# Fitting an antibody to a charged helical surface

How does an antibody grip a surface that water already solvates well? Charged and polar groups must shed water to enter an interface, and they need well-placed partners to repay that cost. Our target, an HTH arsR-type domain-containing protein from Pseudomonadota, poses this problem with helices and a short loop that mix acidic, basic and nonpolar side chains.

Target sequence: MADLFNTLSSGVRREIISLLKDKDLTAGEIADRLDVTKPTLSGHFNVLKSADLIIAERSGTTITYSLNTTVAEELLASLVGLLTSKEKDKG

Starting antibody Fv: VH: QVQLVQSGAEVKKPGSSVKVSCKASGYTFTEYRMNWVRQAPGQGLEWMGRVSPNDGSTDYAEKFKKRVTITADKSTSTAYMELSSLRSEDTAVYYCARLAPYYPDGDYWGQGTLVTVSS VL: EIVLTQSPDFQSVTPKEKVTITCSANSAVSYIYWYQQKPDQSPKLWVHGTSKLESGVPSRFSGSGSGTDFTLTINSLEAEDAATYYCHHYDMDSSTFGGGTKVEIK

Co-folded model of the target and the binder:
């Protein structure tokens, strides 16, 4: 839960996820939509990759990102469980 | 609570230079590019260029490339735009802007700096 | 270099009538942004990513388009909508604004 909130605490990372829910995009295509510095964008990709929320696929010099729908669905289910359940411990 | 605060209005003679400052607060200055946009009275918006504060790299519009220098000082979180060889048609309001980094959060603009070029 | 051409330059429109503003790019772009600017004010981001209304933007506004042709629509003009509207595109190399469309109440 702490890692989830930290991963989603950045508006830039939420925008990357939003862009990828519509289709897979290259690093350059994502950069075109975000007016951030190159090291900053790379840092956001690394955070999202480390959380398994996005998948990088390399083809030559091009990296294409996709949303990891399994992890994204688990994230949604976790938030719903937090907000709707009084289930304590055990869990 | 992002704020961009610009230096005050200036009156300049043709042939001189002007340097406008833009102090950023409320965010990590090196994470976002800083843009400069001007607007002559009654005219549209013109993008002049931008700087990446992390390493000082720049992109300039062709119209201004020979006369504009845009810089950033990481230690003070301040961007600068210097325009040289001023002419009367350079009379405008000059804005700094951090453009929209994510939805639904907006972009952020400085209050504008009026530069008047008159003989 | 991307060039954005807005049309019309100026519209004077009766309240409650529809306003249509077009923005044409000289080559295909993935998205554009729309800005509203009132006299003596900084521009304000109005529509993000072609069609996403910014917070506080009334639902009478809509944005659409793809490729080279984009539209901002106000389907029932209100007095507070009188302003100049700019389309905007940026990428890793450059940024550019359209020439603007001034909308007035007739």
């Amino acid at each position: 839960m702490a890692d989830l909130f930290n991963t989603l605490s950045s508006g830039v990372r939420r925008e990357i996820i939003s862009l990828l829910k519509d289709k897979d995009l290259t690093a350059g295509e994502i950069a075109d939509r975000l007016d951030v510095t190159k090291p900053t964008l790379s840092g956001h990709f690394n955070v999202l990759k480390s959380a398994d929320l996005i998948i990088a696929e390399r083809s030559g010099t091009t990296i294409t990102y996709s949303l990891n729908t399994t992890v994204a669905e688990e994230l949604l289910a976790s938030l719903v469980g937090l907000l709707t359940s009084k289930e304590k411990d055990k869990g | 609570q992002v704020q961009l605060v610009q230096s005050g209005a200036e009156v300049k003679k043709p042939g001189s230079s002007v340097k406008v400052s833009c102090k950023a607060s409320g965010y990590t200055f090196t994470e976002y590019r800083m843009n400069w946009v001007r607007q002559a009275p009654g005219q549209g918006l013109e993008w002049m260029g931008r700087v990446s504060p992390n390493d000082g790299s720049t992109d300039y519009a062709e119209k201004f490339k020979k006369r504009v220098t845009i810089t950033a000082d990481k230690s003070t979180s301040t961007a600068y735009m210097e325009l040289s060889s001023l002419r009367s048609e350079d009379t405008a309001v000059y804005y700094c802007a951090r453009l929209a980094p994510y939805y639904p959060d907006g972009d952020y603009w400085g209050q504008g700096t009026l530069v008047t070029v008159s003989s | 270099e991307i060039v954005l051409t807005q049309s019309p330059d100026f519209q004077s429109v009766t309240p409650k009538e529809k306003v249509t503003i077009t923005c044409s790019a000289n080559s295909a772009v993935s998205y554009i942004y729309w800005y509203q600017q009132k006299p003596d004010q900084s521009p304000k981001l109005w529509v993000h990513g072609t069609s996403k209304l910014e917070s506080g933007v009334p639902s009478r506004f809509s944005g659409s388009g793809s490729g080279t042709d984009f539209t901002l629509t106000i389907n029932s003009l209100e007095a507070e909508d009188a302003a100049t509207y700019y389309c905007h595109h940026y990428d890793m190399d450059s940024s550019t604004f359209g020439g603007g469309t001034k909308v007035e109440i007739k």

The structures and binding effects described here all come from computation, and none is measured. Residues are numbered sequentially along each chain, without an antibody numbering scheme. Each variant is made from and compared with the baseline, the best design so far. The first baseline is the starting Fv, which has no reliably modelled position on the target.

## CDR-H1 and its neighbouring loops

Q: Does heavy-chain T30Q with light-chain Y31K impair binding to the target?

A: Yes, predicted binding is impaired. CDR-H1 gains a longer polar side chain, and CDR-L1 trades a ring for a positive charge. Neither design can be placed reliably, so contacts offer no explanation. The baseline stays.

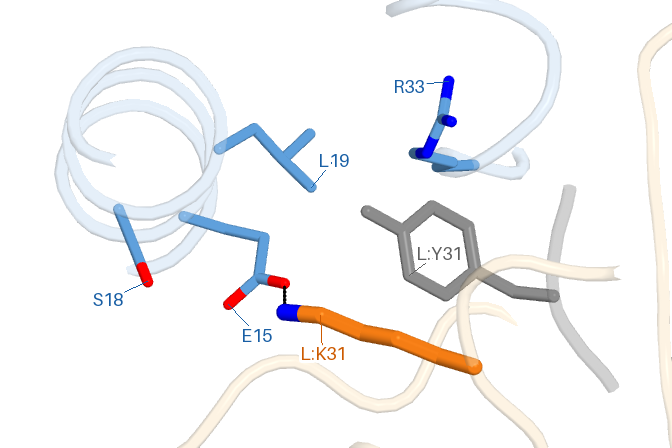
Light-chain Y31K near target E15, L19 and R33, with the old side chain gray, the new one orange and target residues blue. These views use one predicted model apiece and draw its polar contacts as dashes; only those that persist from model to model count as bonds in the text.

Q: Does heavy-chain E31L/A100Q weaken the interaction?

A: Yes, it weakens the modelled interaction. A CDR-H1 acid becomes hydrophobic, and a CDR-H3 methyl grows into an amide. Again there is no trustworthy pose to interpret, and both changes are dropped.

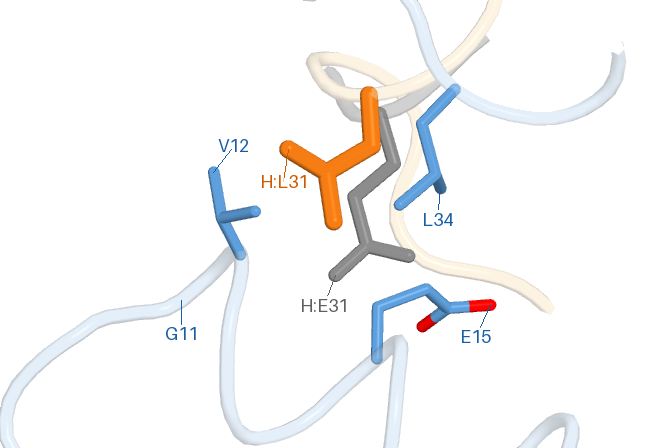
Heavy-chain E31L near target V12, E15 and L34, with the old binder laid onto the new pose.

Q: Does heavy-chain Y32T with light-chain M92N retain, exceed or fall short of the baseline's binding?

A: It far exceeds it in the prediction, and a defined pose emerges. Heavy-chain T32 grazes the target loop D35, V36 and T37, while light-chain N92 in CDR-L3 rests against target D32. Removing a bulky ring may let CDR-H1 approach that loop, though this pair does not isolate either change. Both carry forward.

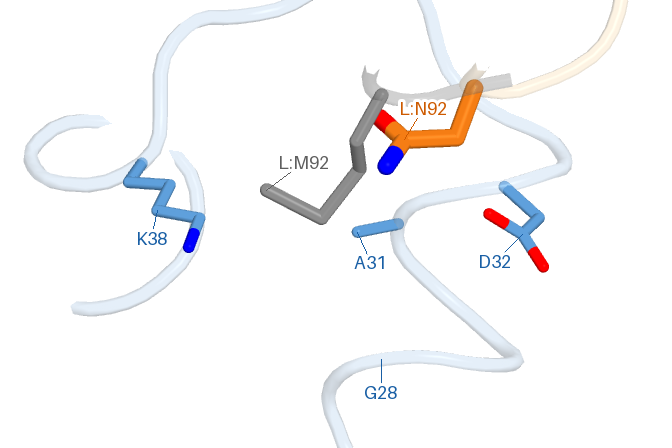
Light-chain M92N near target A31, D32 and K38.

Q: Is binding lost with heavy-chain R33K and light-chain Y90I?

A: No, predicted binding is gained. Heavy-chain K33 keeps arginine's backbone hydrogen bond with target D35, moves its salt bridge from target D35 to D32, and adds packing against target V36. In CDR-L3, the smaller I90 still meets target R33 and D35 but leaves L34.

Elsewhere, heavy-chain R50 gains a hydrogen bond to the backbone of target D32, and light-chain Y31 shifts from target R33 to L19. Better pairing around target D32 may outweigh the approach of a like charge, heavy-chain D59. This variant becomes the baseline.

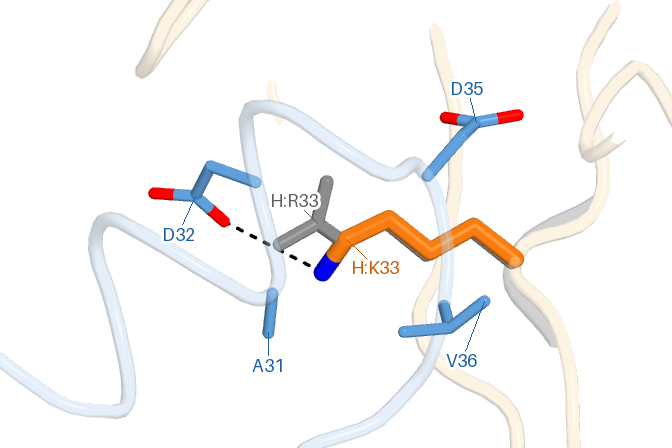
Heavy-chain R33K near target D32, D35 and V36, with the old binder laid onto the new pose.

## Along the target loop

Q: Would heavy-chain E31Q/L99K be a gain or a loss for binding?

A: A large predicted loss, so the baseline stands. Heavy-chain Q31 preserves the backbone hydrogen bonds to target T37 and T40. Heavy-chain K99, like leucine, only brushes target D35, so its charge may go uncompensated. Light-chain H48 gains contact with target E15, but heavy-chain A100 leaves target D35 and heavy-chain Y102 leaves target E15 and L34.

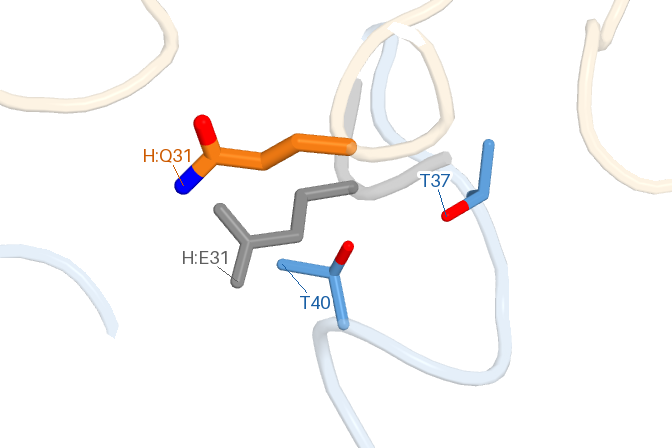
Heavy-chain E31Q beside target T37 and T40.

Q: Does heavy-chain K33R with light-chain N92M compromise recognition of the target?

A: Yes, modelled recognition is badly compromised. In the baseline, the lysine pairs with target D32 and the asparagine skims target E29, D32 and R33. Reverting both leaves no dependable pose, so heavy-chain T32 seems insufficient to hold it. Neither reversion is kept.

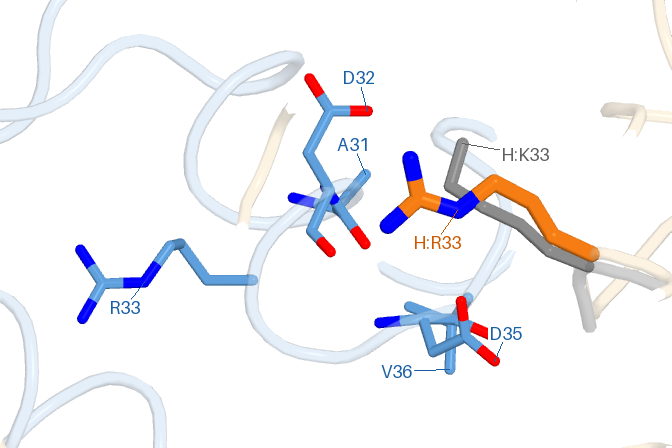
Heavy-chain K33R near target D32, D35 and V36, with the variant laid onto the earlier pose.

Q: Does heavy-chain T30G with light-chain D91E impair binding?

A: Yes, computed binding is impaired. Glycine keeps the backbone hydrogen bond to target T37, and the longer glutamate forms a salt bridge with target R33, which aspartate scarcely reached. These contacts do not explain the decline, though added flexibility could carry a cost. The baseline is unchanged.

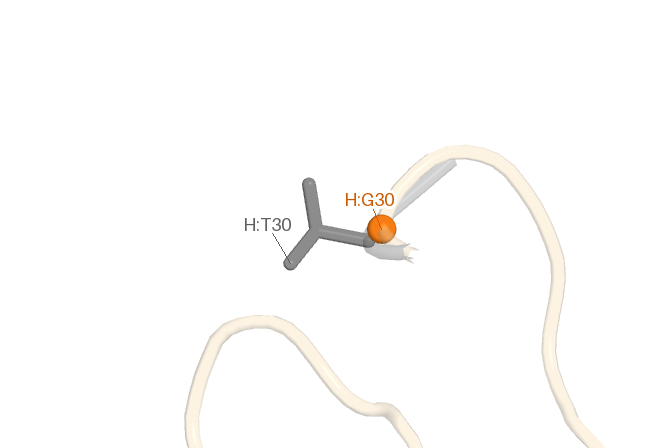
Heavy-chain T30G, with no target residue close enough to draw.

Q: Does heavy-chain E31N/Y102N with light-chain N92K weaken the interaction?

A: Yes, it greatly weakens the predicted interaction. Heavy-chain N31 adds a hydrogen bond to target T40, and light-chain K92 settles against target D32. However, heavy-chain N102 loses the tyrosine's packing against target V12, E15 and L34. Uncovering this partly nonpolar patch plausibly outweighs the additions, and the variant is set aside.

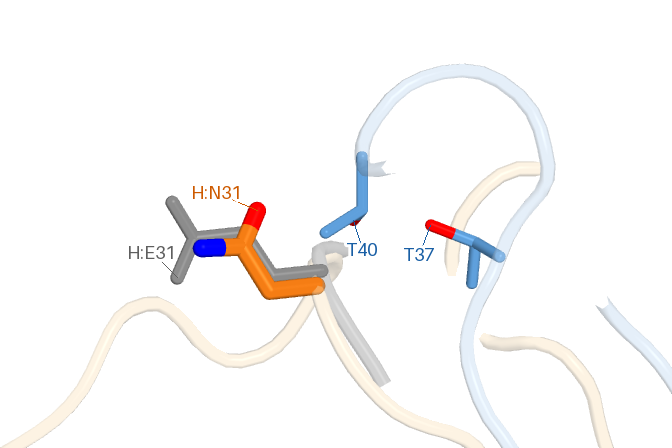
Heavy-chain E31N beside target T37 and T40.

Q: Does heavy-chain E31K/T32Y/K33R retain, exceed or fall short of the baseline's binding?

A: It falls far short in the model and is dropped. This CDR-H1 stretch normally bonds backbone to backbone with target D35 and T37. With a reversed charge and larger side chains, the antibody can no longer be placed with confidence, perhaps because such pairing requires a close approach.

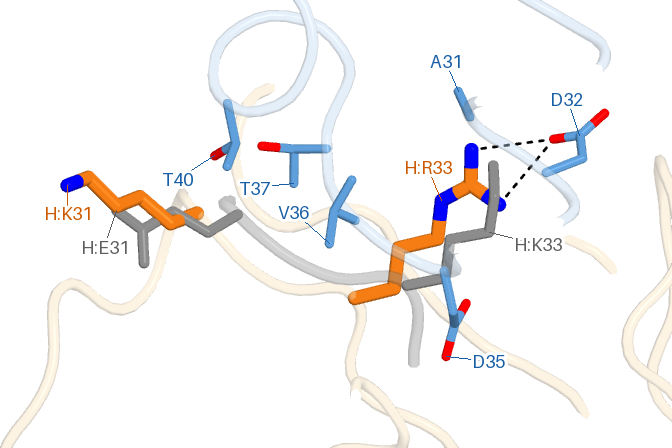
Heavy-chain E31K/K33R near target D32, D35, T37 and T40.

## CDR-H3 and the light-chain loops

Q: Is binding lost with heavy-chain Y103I and light-chain D91T?

A: Yes, predicted binding declines sharply. Heavy-chain I103 keeps contact with target V12 but exchanges target T40 for V36, and heavy-chain A100 comes away from target D35. Light-chain T91 remains at the fringe of target D32 and R33. The missing ring, the missing charge or both could be responsible. We keep the baseline.

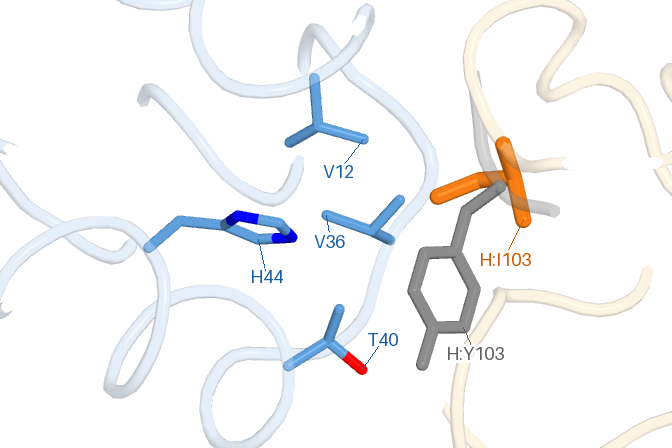
Heavy-chain Y103I among target V12, V36, T40 and H44.

Q: Would heavy-chain L99F/D107T with light-chain Y31S be a gain or a loss?

A: A predicted gain. Heavy-chain F99 lies against target D35, which leucine only grazed, while heavy-chain A100 gives up that contact. Heavy-chain position 107 has no lasting target contact before or after, and light-chain S31 lets go of target L19.

Nearby, heavy-chain Y102 gains a hydrogen bond to target E15, and heavy-chain Y103 and K33 add packing against target V36 and D32, respectively. CDR-H3 seems better seated, but no single change can claim the credit. All three enter the baseline.

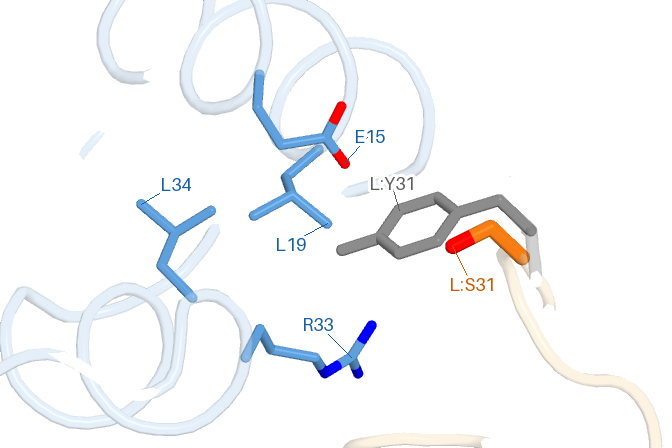
Light-chain Y31S near target E15, L19, R33 and L34.

## Around the target's aspartates

Q: Does heavy-chain R50T/F99K/Y103R compromise recognition?

A: Yes, predicted recognition is severely compromised, and the pose becomes uncertain. The CDR-H2 arginine that forms salt bridges with target D32 and D35 is gone, as are the rings against target D35, V12, V36 and T40. Positive charges added elsewhere apparently cannot stand in for them. Nothing carries forward.

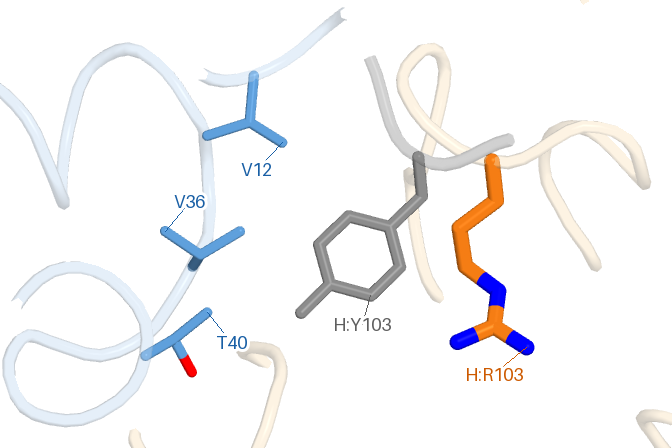
Heavy-chain Y103R near target V12, V36 and T40, with the variant laid onto the earlier pose.

Q: Does heavy-chain R50Y with light-chain I90V impair binding?

A: Yes, computed binding is greatly impaired, with no credible pose. Tyrosine cannot reproduce arginine's salt bridges to the target aspartates, and valine shortens the side chain that met target R33 and D35. Suspicion again falls on losing heavy-chain R50, although that change is not isolated. The baseline holds.

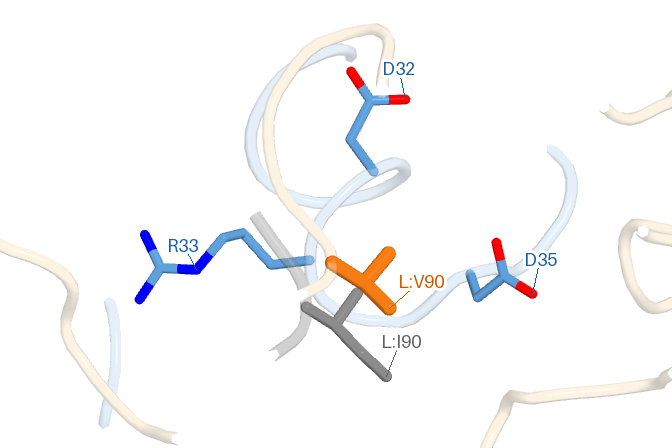
Light-chain I90V beside target D32, R33 and D35.

Q: Does heavy-chain E31K/K33R with light-chain I90S weaken the interaction?

A: Yes, the modelled interaction is far weaker, and the variant is discarded. CDR-H1 keeps its backbone bonds and its salt bridge with target D32, even adding a hydrogen bond to target V36. Light-chain S90 replaces packing with hydrogen bonds to the backbone of target D32 and R33.

Meanwhile, heavy-chain R50 loses its packing and hydrogen bond with target D32, and heavy-chain Y103 leaves target V36. New polar contacts may be poor payment for a disturbed fit.

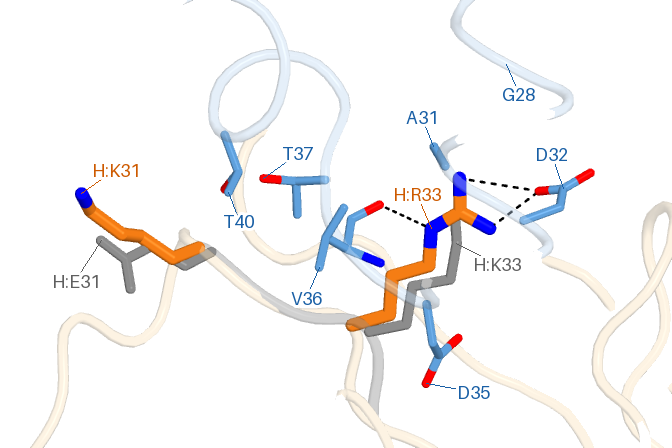
Heavy-chain E31K/K33R near target A31, D32, D35, V36 and T37.

Q: Does heavy-chain T32I/N54V retain, exceed or fall short of the baseline's binding?

A: It roughly retains it in the prediction. Isoleucine skims the target loop as threonine did, and valine in CDR-H2 preserves packing against target T37 and P39, suggesting that neither position must be polar. Target D32 loses its salt bridge with heavy-chain R50 and its packing with heavy-chain K33, at no evident net cost. Without a gain, the baseline stays.

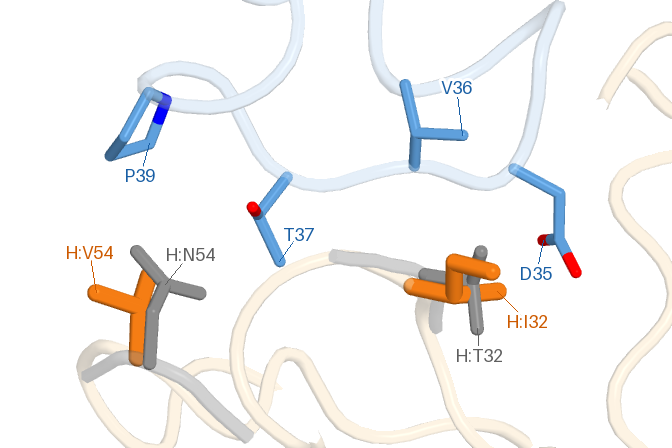
Heavy-chain T32I/N54V near target D35, V36, T37 and P39.

Q: Is binding lost with heavy-chain N54K/F99W and light-chain Y33K?

A: Yes, predicted binding declines steeply, and no reliable pose remains. The replaced heavy-chain residues met target T37, P39 and D35, while the light-chain tyrosine lightly touched target R33. Crowding by tryptophan or repulsion between lysine and that arginine is conceivable, but unconfirmed. The changes are dropped.

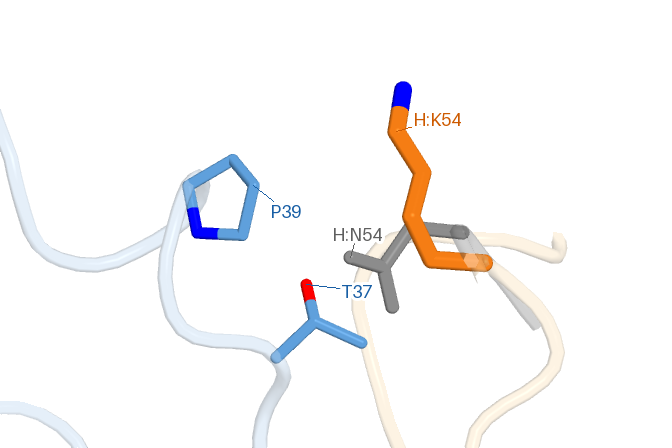
Heavy-chain N54K beside target T37 and P39.

Q: Would heavy-chain T30Y/K33Q/F99Y be a gain or a loss?

A: A large computed loss. Heavy-chain Y30 keeps the backbone bond to target T37, and heavy-chain Y99 keeps its packing while adding a backbone hydrogen bond to target D35. Heavy-chain Q33 adds a bond to target V36 but offers target D32 only a neutral hydrogen bond. The missing salt bridge is a plausible cause, though the new tyrosines may contribute. The baseline remains.

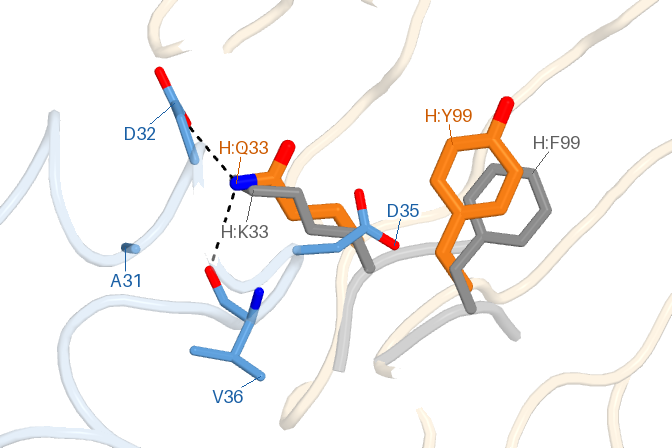
Heavy-chain K33Q/F99Y near target D32, D35 and V36.

Q: Does heavy-chain F99L with light-chain N92M compromise recognition?

A: No, predicted recognition is essentially unaffected. Leucine hardly reaches target D35, but heavy-chain A100 resumes packing there. Methionine lies against target E29 and R33 without asparagine's hydrogen bond. Target R33 also loses its salt bridge with light-chain D91 and gains a hydrogen bond from light-chain S30. Neighbours may be compensating, and the baseline is kept.

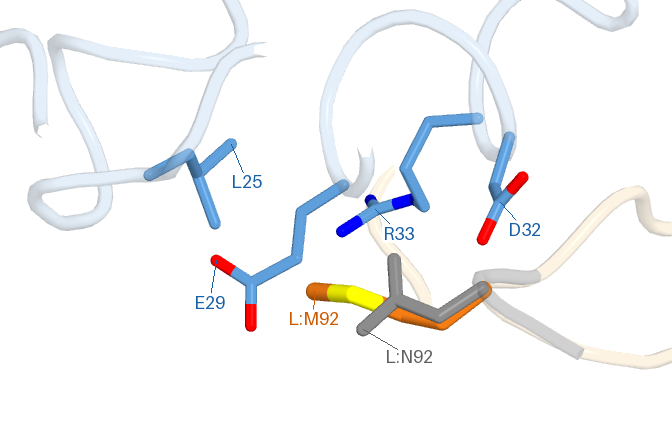
Light-chain N92M near target L25, E29, D32 and R33.

## The whole interface

The best design carries heavy-chain Y32T/R33K/L99F/D107T and light-chain Y31S/Y90I/M92N. It is predicted to bind far better than the start, with a confidently modelled interface.

Final sequence: VH: QVQLVQSGAEVKKPGSSVKVSCKASGYTFTETKMNWVRQAPGQGLEWMGRVSPNDGSTDYAEKFKKRVTITADKSTSTAYMELSSLRSEDTAVYYCARFAPYYPDGTYWGQGTLVTVSS VL: EIVLTQSPDFQSVTPKEKVTITCSANSAVSSIYWYQQKPDQSPKLWVHGTSKLESGVPSRFSGSGSGTDFTLTINSLEAEDAATYYCHHIDNDSSTFGGGTKVEIK

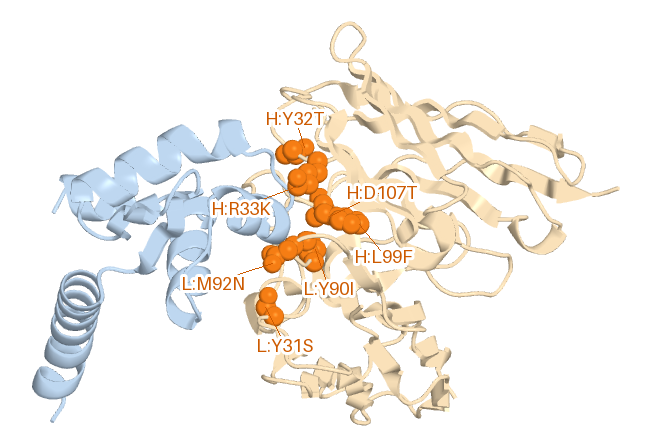
The final complex, with the target pale blue, the binder pale orange and side chains that differ from the start as orange spheres.

What does this target want from a binder? The predictions favor precisely placed positive charges at target D32 and D35, supplied by heavy-chain K33 and R50 and supported by a hydrogen bond from heavy-chain N35. They also favor a CDR-H1 backbone that bonds to target D35, T37 and T40, with threonine or isoleucine rather than tyrosine at heavy-chain position 32.

Around that polar centre, they favor aromatic heavy-chain Y102 and Y103 over target V12, L34 and V36, and aliphatic light-chain I90 against target R33 and D35, with acidic light-chain D91 alongside. There appears to be latitude for asparagine or valine at heavy-chain 54, phenylalanine or leucine at heavy-chain 99, and asparagine or methionine at light-chain 92.

The predictions argue against replacing heavy-chain K33 or R50, removing the rings at heavy-chain 102 and 103, shrinking light-chain I90, or putting lysine at heavy-chain 31 or 99. Each warning is an inference from changes made together, but the pattern favors charges with a definite partner and snug packing around them.